Biochemist: The target is the bacterial acyl-coenzyme A thioesterase PaaI: MTPDERATRSAAAMWAGDAASQHMGMTIDEIAPGRAVLSMQVQPHHLNGHGICHGGFIFTLADSAFAFACNSYNQLTVAQENQITFLAPGRAGERLTATALEQVRAGRSGVYDVTVTGDDGRTVALMRGLSRSVRGQHFAEETSADGQGRP

The starting nanobody, numbered sequentially like the target, is: AVQLQASGGGFVQPGGSLRLSCAASGFTFREQRFGWFRQAPGKEREFVSYIYKGGYITYYEDSVKGRFTISRDNSKNTVYLQMNSLRAEDTATYYCAAAAEYVRFRDANEYKYWGQGTQVTVSS

Predicted structure:
């Protein structure tokens, strides 16, 4: 199994039970080893009292993109710490896109940067995510050289 | 040159089934994302289904979800759309499209390569 195939299969397996991301109306637009792009339409039920996308839902989108990126190796991986900075509003009716990119993997830890952009490419938010791998796989895979996780 | 050849359309009664094929050449097939779109006379071309490279990630327009299944066979360089429980409103010309890079997969304007249409007519 190639790394790209492992990444897409890991994402599909994780997505199947991801009620939160599905409820938000997210889609997986891109997946690769250590990389994920998710997007969602800002709908009326996402709006805060100012009529823009609630910051918590922007954070949920960024967190999901981070989760799919760090889980792209068929190794169960959880969030340990996330820090987000909001830079611009997410507008009603806009499609927000979160791009998560791995910066480093070291042992069981990973560092990921997530950029949330609007329809016009405007930066809406930046998030740094710290991940930790735990025991388990998203789908059954033999321990081959290509599929061997770290201890 | 990139070519996409859509086929398998025809006439069918409501409740019937058809399988569309999109044979692709002129690029590295396994690296492409594919979409099916349809256009009825006097209407805008609309999204039907999408398949990501690798074949594990798929999306469907709500009105076809549960009835249509998109798939791909990398050994035959072909994408399929299995259409079951067909309805009169599924009558349209069906187009396949491909992209090598990230696209907003519901947006027909973002796809670089397009096949010729194949007609699907659902009528009693």
């Amino acid at each position: 199994m190639t790394p790209d195939e492992r990444a897409t299969r890991s994402a599909a397996a994780m997505w199947a039970g991801d009620a939160a991301s599905q409820h938000m109306g997210m889609t997986i637009d891109e997946i690769a080893p250590g990389r994920a792009v998710l997007s969602m339409q800002v709908q009326p039920h996402h709006l805060n009292g100012h009529g823009i996308c609630h910051g918590g839902f922007i954070f949920t989108l960024a967190d999901s993109a981070f989760a799919f990126a760090c889980n792209s190796y068929n190794q169960l991986t959880v969030a340990q710490e996330n820090q987000i900075t909001f830079l611009a509003p997410g507008r009603a009716g806009e499609r927000l896109t979160a791009t998560a990119l791995e910066q480093v993997r070291a042992g069981r830890s990973g560092v990921y940067d997530v950029t949330v952009t609007g329809d016009d490419g405007r930066t809406v938010a930046l998030m740094r995510g710290l991940s930790r791998s735990v025991r388990g796989q998203h789908f059954a895979e033999e321990t081959s050289a290509d599929g061997q996780g770290r201890p | 040159a990139v070519q996409l050849q859509a086929s398998g359309g025809g006439f069918v009664q409501p409740g019937g089934s058809l399988r569309l094929s999109c044979a692709a050449s002129g690029f590295t097939f396994r690296e492409q994302r594919f979409g099916w779109f349809r256009q009825a006379p006097g209407k805008e071309r609309e999204f039907v289904s999408y398949i990501y490279k690798g074949g594990y990630i798929t999306y469907y327009e709500d009105s076809v979800k549960g009835r249509f299944t998109i798939s791909r066979d990398n050994s035959k360089n072909t994408v399929y759309l299995q259409m079951n429980s067909l309805r009169a409103e599924d009558t349209a010309t069906y187009y396949c499209a491909a992209a090598a890079e990230y696209v907003r997969f519901r947006d027909a304007n973002e796809y670089k390569y397009w096949g010729q249409g194949t007609q699907v007519t659902v009528s009693s």

Structural biologist: All structures and binding outcomes here are computed predictions, untested by experiment.

Biochemist: The binder's Tyr102, in CDR3, lies against target Asp29, Glu30 and Val37, hydrogen-bonding to Asp29. After mutating tyrosine 102 to arginine, does it bind more or less avidly?

Structural biologist: More avidly, the prediction says, so this becomes the baseline. Arginine keeps the packing and a backbone hydrogen bond to Glu30, but loses the bond to Asp29. Its positive charge may suit this acidic strand, although no salt bridge appears.

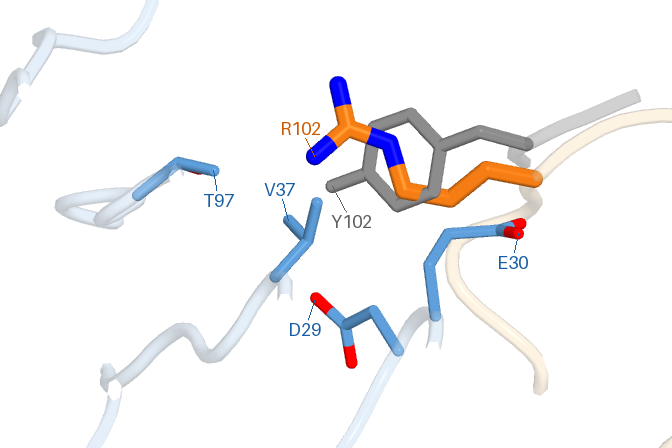
Tyrosine 102 (gray) to arginine (orange), with target Asp29, Glu30, Val37 and Thr97 (blue). Dashes in these pictures mark polar contacts in a single prediction; a bond that most other predictions lack is treated as absent in the text.

Biochemist: Neighboring Glu101 only grazes target Glu30. Does glutamate 101 to arginine give better affinity than the baseline?

Structural biologist: No, predicted affinity is about equal, so the baseline stays. Arginine also just brushes Glu30, perhaps too lightly for charge to matter.

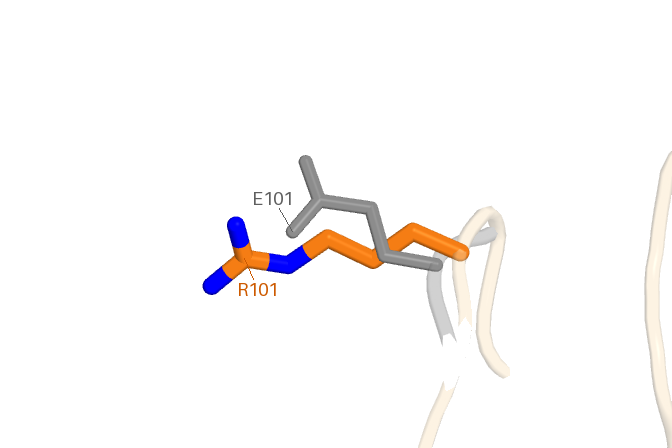
Glutamate 101 to arginine, with no target residue near enough to draw.

Biochemist: Is combining glutamate 101 to arginine, valine 103 to isoleucine and arginine 106 to serine an upgrade? Glu101 and Arg106 skim target Glu30 and Thr27, respectively; Val103 has no stable contact.

Structural biologist: More of a sidegrade, as modelled, and it isn't kept. Arg101 skims Glu30, while Ile103 and Ser106 lack lasting contacts, so these positions seem peripheral. The binder's Arg104 now approaches the similarly charged target Arg95.

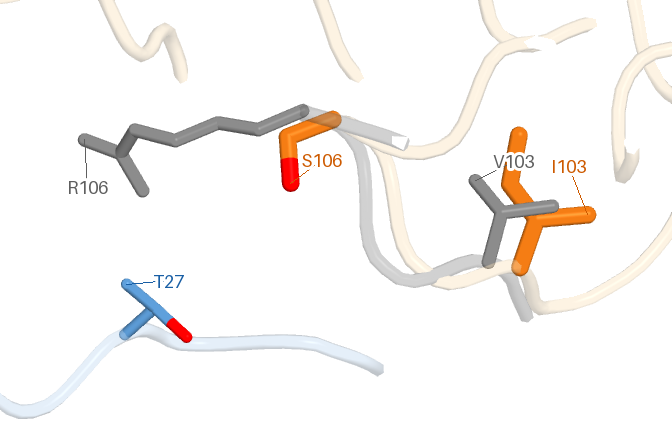
Arginine 106 to serine and valine 103 to isoleucine, with target Thr27.

Biochemist: In CDR2, Tyr52 rests on target Thr8, Glu30 and Ile31, hydrogen-bonding to Glu30 and the Ile31 backbone. Suppose we change tyrosine 52 to glycine?

Structural biologist: Predicted binding weakens sharply, and no reliable bound arrangement emerges. Removing the side chain presumably sacrifices both the packing and the hydrogen bonds.

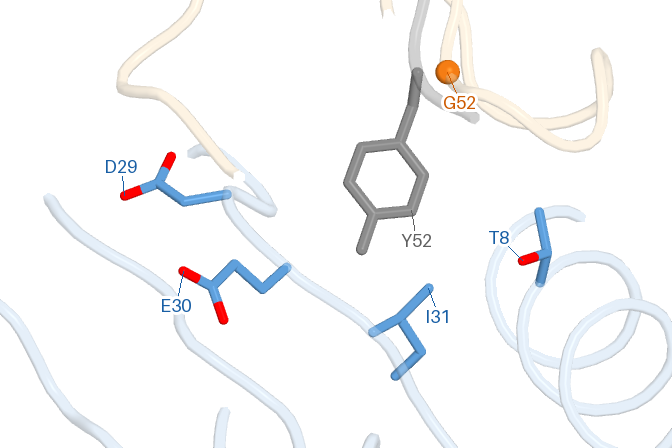
Tyrosine 52 to glycine, with target Thr8, Asp29, Glu30 and Ile31.

Biochemist: Take tyrosine 52 to histidine, arginine 102 to lysine and arginine 104 to lysine. The first two have the contacts described, and Arg104 forms a salt bridge with target Asp119. More avid or less?

Structural biologist: Far less in the prediction, which cannot place the binder confidently. The lysines preserve charge, making histidine the suspect, but this mutant cannot separate them.

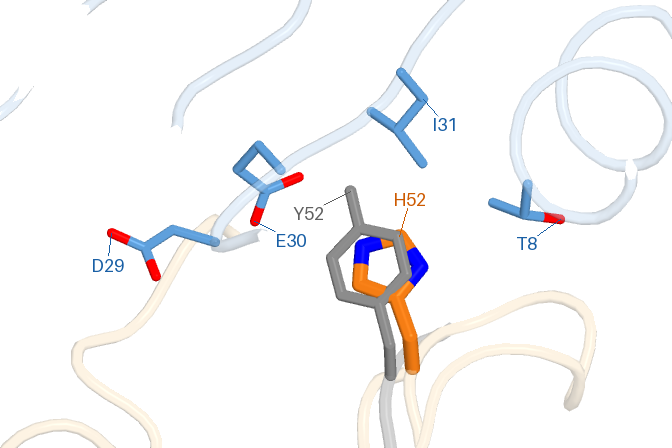
Tyrosine 52 to histidine in the triple mutant, with target Thr8, Asp29, Glu30 and Ile31.

Biochemist: Does tyrosine 52 to histidine alone, against target Thr8, Glu30 and Ile31, beat the baseline's affinity?

Structural biologist: No, computed affinity is far poorer, again without a dependable pose. This mutation suffices for the loss, probably because the shorter ring cannot reach tyrosine's hydrogen-bond partners. Tyr52 stays.

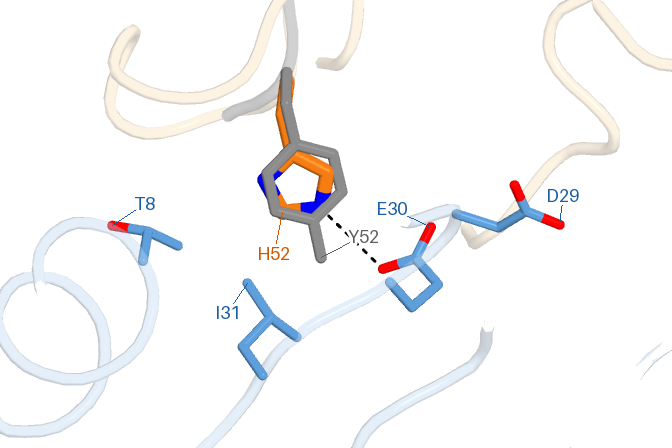
Tyrosine 52 to histidine alone, with target Thr8, Asp29, Glu30 and Ile31.

Biochemist: Are arginine 30 to aspartate, glycine 54 to tyrosine and aspartate 107 to glutamate together an upgrade? Gly54 hardly reaches target Thr8, and the others make no consistent contact.

Structural biologist: Yes, a predicted upgrade, and all three enter the baseline. Tyr54 covers Asp4, Glu5 and Thr8 on the target helix and hydrogen-bonds to Asp4. Nearby, binder Lys53 gains a salt bridge to Asp4, while Tyr56 settles against Glu5 and Ile57 against Thr8. Binder Asp30 and Glu107 remain unengaged, so Tyr54 is the plausible contributor, though it isn't tested alone.

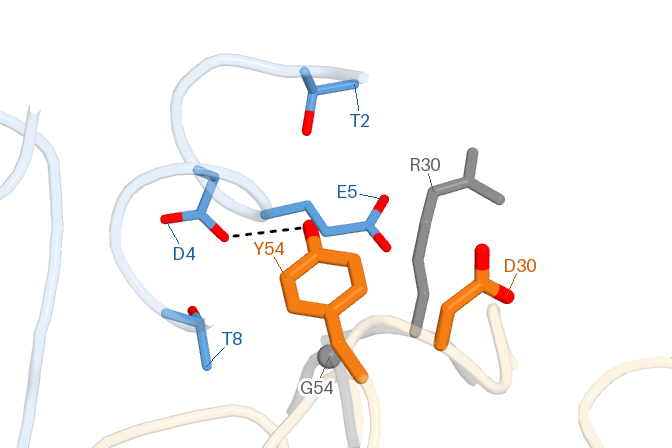
Glycine 54 to tyrosine and arginine 30 to aspartate, with target Thr2, Asp4, Glu5 and Thr8.

Biochemist: Suppose we introduce tyrosine 52 to tryptophan, tyrosine 56 to valine and glutamate 101 to lysine? Tyr56 touches target Glu5, Thr8 and Arg9, hydrogen-bonding to Glu5; the others sit as before.

Structural biologist: Binding is expected to weaken greatly, so the baseline stands. There is no trustworthy pose. Tryptophan may be too bulky and valine too short, but their effects are entangled.

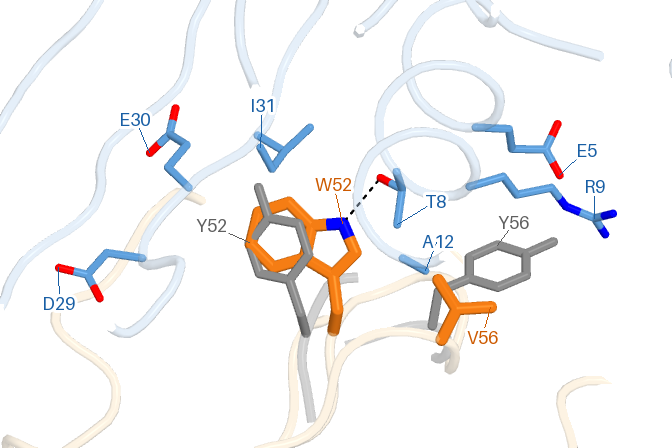
Tyrosine 52 to tryptophan and tyrosine 56 to valine, with target Glu5, Thr8, Arg9, Glu30 and Ile31.

Biochemist: The binder's Arg106 now sits near target Arg95, positive beside positive. After arginine 106 to glutamate, is binding more or less avid?

Structural biologist: More avid, as modelled, and this becomes the baseline. Glu106 has no persistent contact, but binder Arg104 gains a salt bridge to target Asp29 and a hydrogen bond to Ser39, despite nearing Arg95. The earlier mutant containing Ser106 brings no gain, so beyond relieving repulsion, glutamate may help position Arg104.

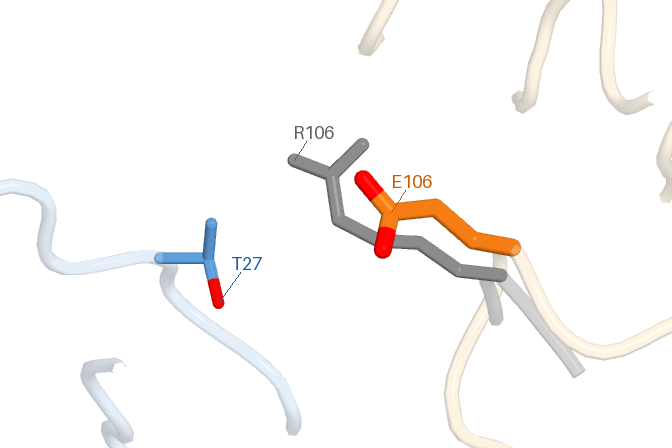
Arginine 106 to glutamate, with target Thr27.

Biochemist: Do tyrosine 56 to aspartate, isoleucine 57 to glycine and tyrosine 59 to arginine improve affinity? Tyr56 lines the target helix, Ile57 touches target Thr8 and Ile28, and Tyr59 meets Thr27 and hydrogen-bonds to the Ile28 backbone.

Structural biologist: No, predicted affinity is much poorer, and the mutant is dropped. Its placement is uncertain, but lost packing and a negative charge near target Glu5 could both contribute.

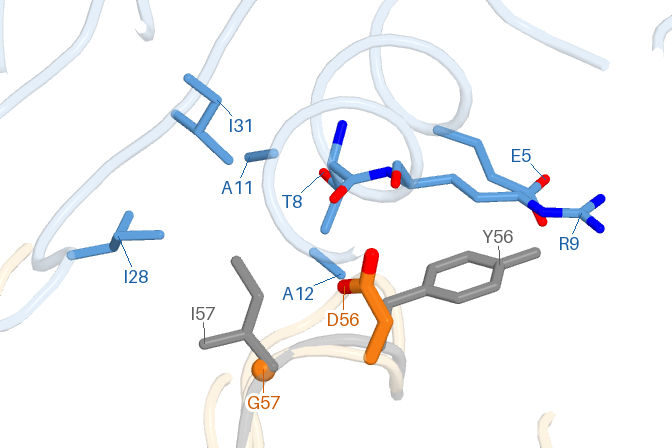
Tyrosine 56 to aspartate and isoleucine 57 to glycine, overlaid on the baseline pose, with target Glu5, Thr8, Arg9 and Ile28.

Biochemist: In CDR3, Phe105 leans on target Thr27. Is phenylalanine 105 to glutamate an upgrade?

Structural biologist: No, a large predicted downgrade, so Phe105 stays. Glutamate still touches Thr27 but lies near the negative Asp29. Binder Arg104 loses its bonds to Asp29 and Ser39, pairing with target Asp119 instead. Repulsion and those losses apparently outweigh new packing of binder Ile57 and Tyr59 against target Ala12 and Trp15, respectively.

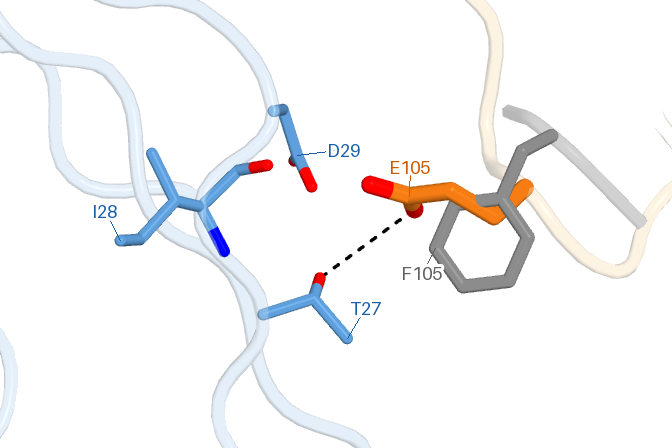
Phenylalanine 105 to glutamate, with target Thr27, Ile28 and Asp29.

Biochemist: What would happen with isoleucine 57 to arginine, tyrosine 59 to arginine and phenylalanine 105 to histidine? Between them, the originals cover target Thr8, Thr27 and Ile28.

Structural biologist: Modelled binding falls steeply, leaving the baseline unchanged. No convincing complex emerges. This patch may prefer hydrophobic packing to charged or polar groups, though no single mutation can be blamed.

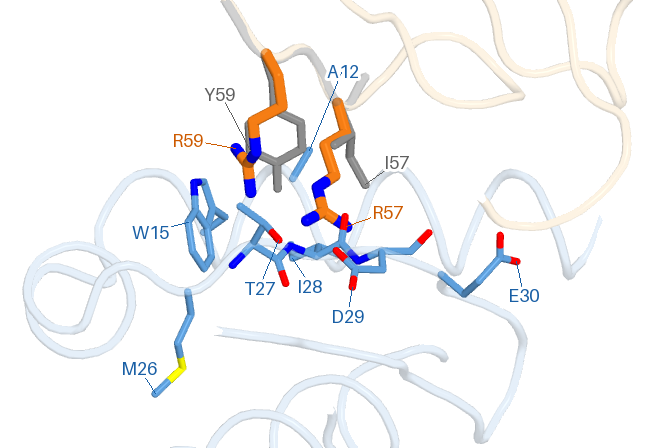
Isoleucine 57 to arginine and tyrosine 59 to arginine, overlaid on the baseline pose, with target Ala12, Trp15, Thr27 and Ile28.

Biochemist: Binder Tyr52 spans the target's helix and strand, while Tyr54 and Tyr56 hydrogen-bond to its Asp4 and Glu5. After tyrosine 52 to arginine, tyrosine 54 to asparagine and tyrosine 56 to glutamine, is binding more or less avid?

Structural biologist: Much less, by prediction, so the tyrosines remain. The pose is unresolved. These replacements can all form hydrogen bonds, which suggests that ring shape and packing matter too.

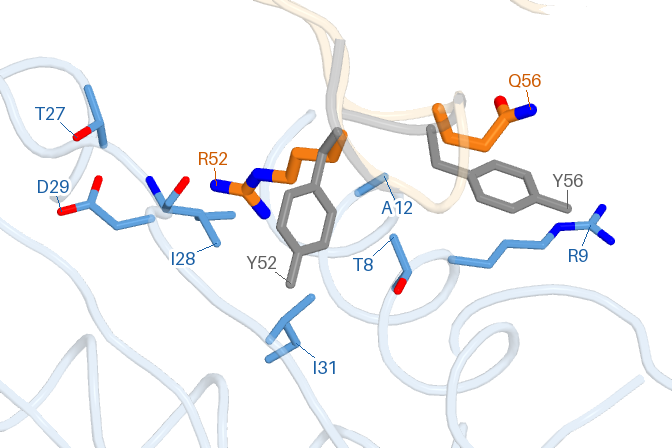
Tyrosine 52 to arginine and tyrosine 56 to glutamine, overlaid on the baseline pose, with target Thr8, Arg9, Asp29 and Ile31.

Biochemist: In CDR1, Arg33 forms a salt bridge with target Glu30. Does arginine 33 to glutamate give better affinity?

Structural biologist: No, far poorer computed affinity, with no credible placement. Reversing the charge probably turns attraction into repulsion, and Arg33 is retained.

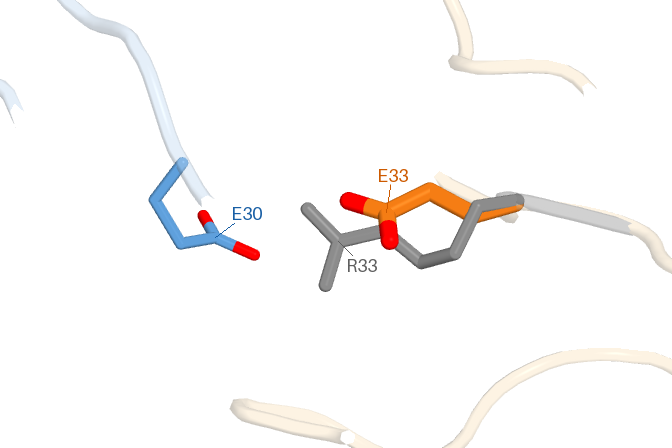
Arginine 33 to glutamate, overlaid on the baseline pose, with target Glu30.

Biochemist: Are tyrosine 52 to glutamate, tyrosine 54 to arginine and arginine 104 to tryptophan an upgrade? The tyrosines sit as before; Arg104 pairs with target Asp29, hydrogen-bonds to Thr27 and Ser39, and lies against Arg95.

Structural biologist: No, a severe predicted downgrade, without a reliable pose, and it is discarded. Glu52 might repel target Glu30, and tryptophan cannot form a salt bridge, but each mutation's share is unknown.

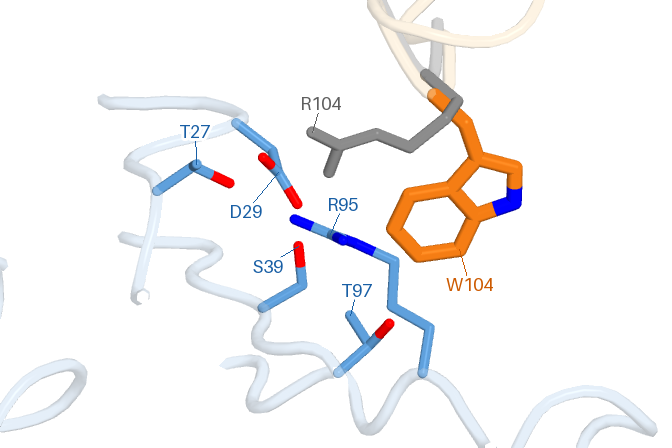
Arginine 104 to tryptophan, with target Thr27, Asp29, Ser39, Arg95 and Thr97.

Biochemist: Which design is best overall?

Structural biologist: The baseline carrying Asp30, Tyr54, Arg102, Glu106 and Glu107, which has a confidently modelled interface and far better predicted binding than the start: AVQLQASGGGFVQPGGSLRLSCAASGFTFDEQRFGWFRQAPGKEREFVSYIYKYGYITYYEDSVKGRFTISRDNSKNTVYLQMNSLRAEDTATYYCAAAAERVRFEEANEYKYWGQGTQVTVSS

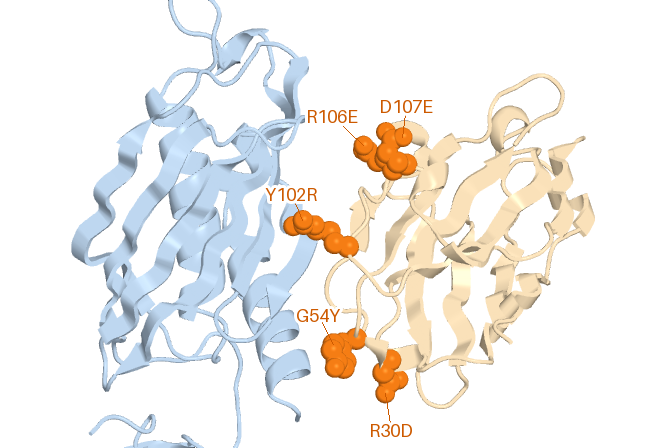
The final complex, with the target pale blue, the binder pale orange and the mutated side chains as orange spheres.

Biochemist: What does this target want from a binder?

Structural biologist: The predictions favor aromatic packing with hydrogen bonds from CDR2: Tyr52 between the target's helix and strand, and Tyr54 and Tyr56 along the helix. Hydrophobic or aromatic side chains at binder positions 57, 59 and 105 cover target Thr27 and Ile28, while arginines at 33, 102 and 104 meet its acidic Asp29 and Glu30. Glutamate is favored over arginine at binder position 106. The predictions argue against replacing Tyr52, stripping the neighboring packing residues together, or putting a negative charge at binder position 33 or 105.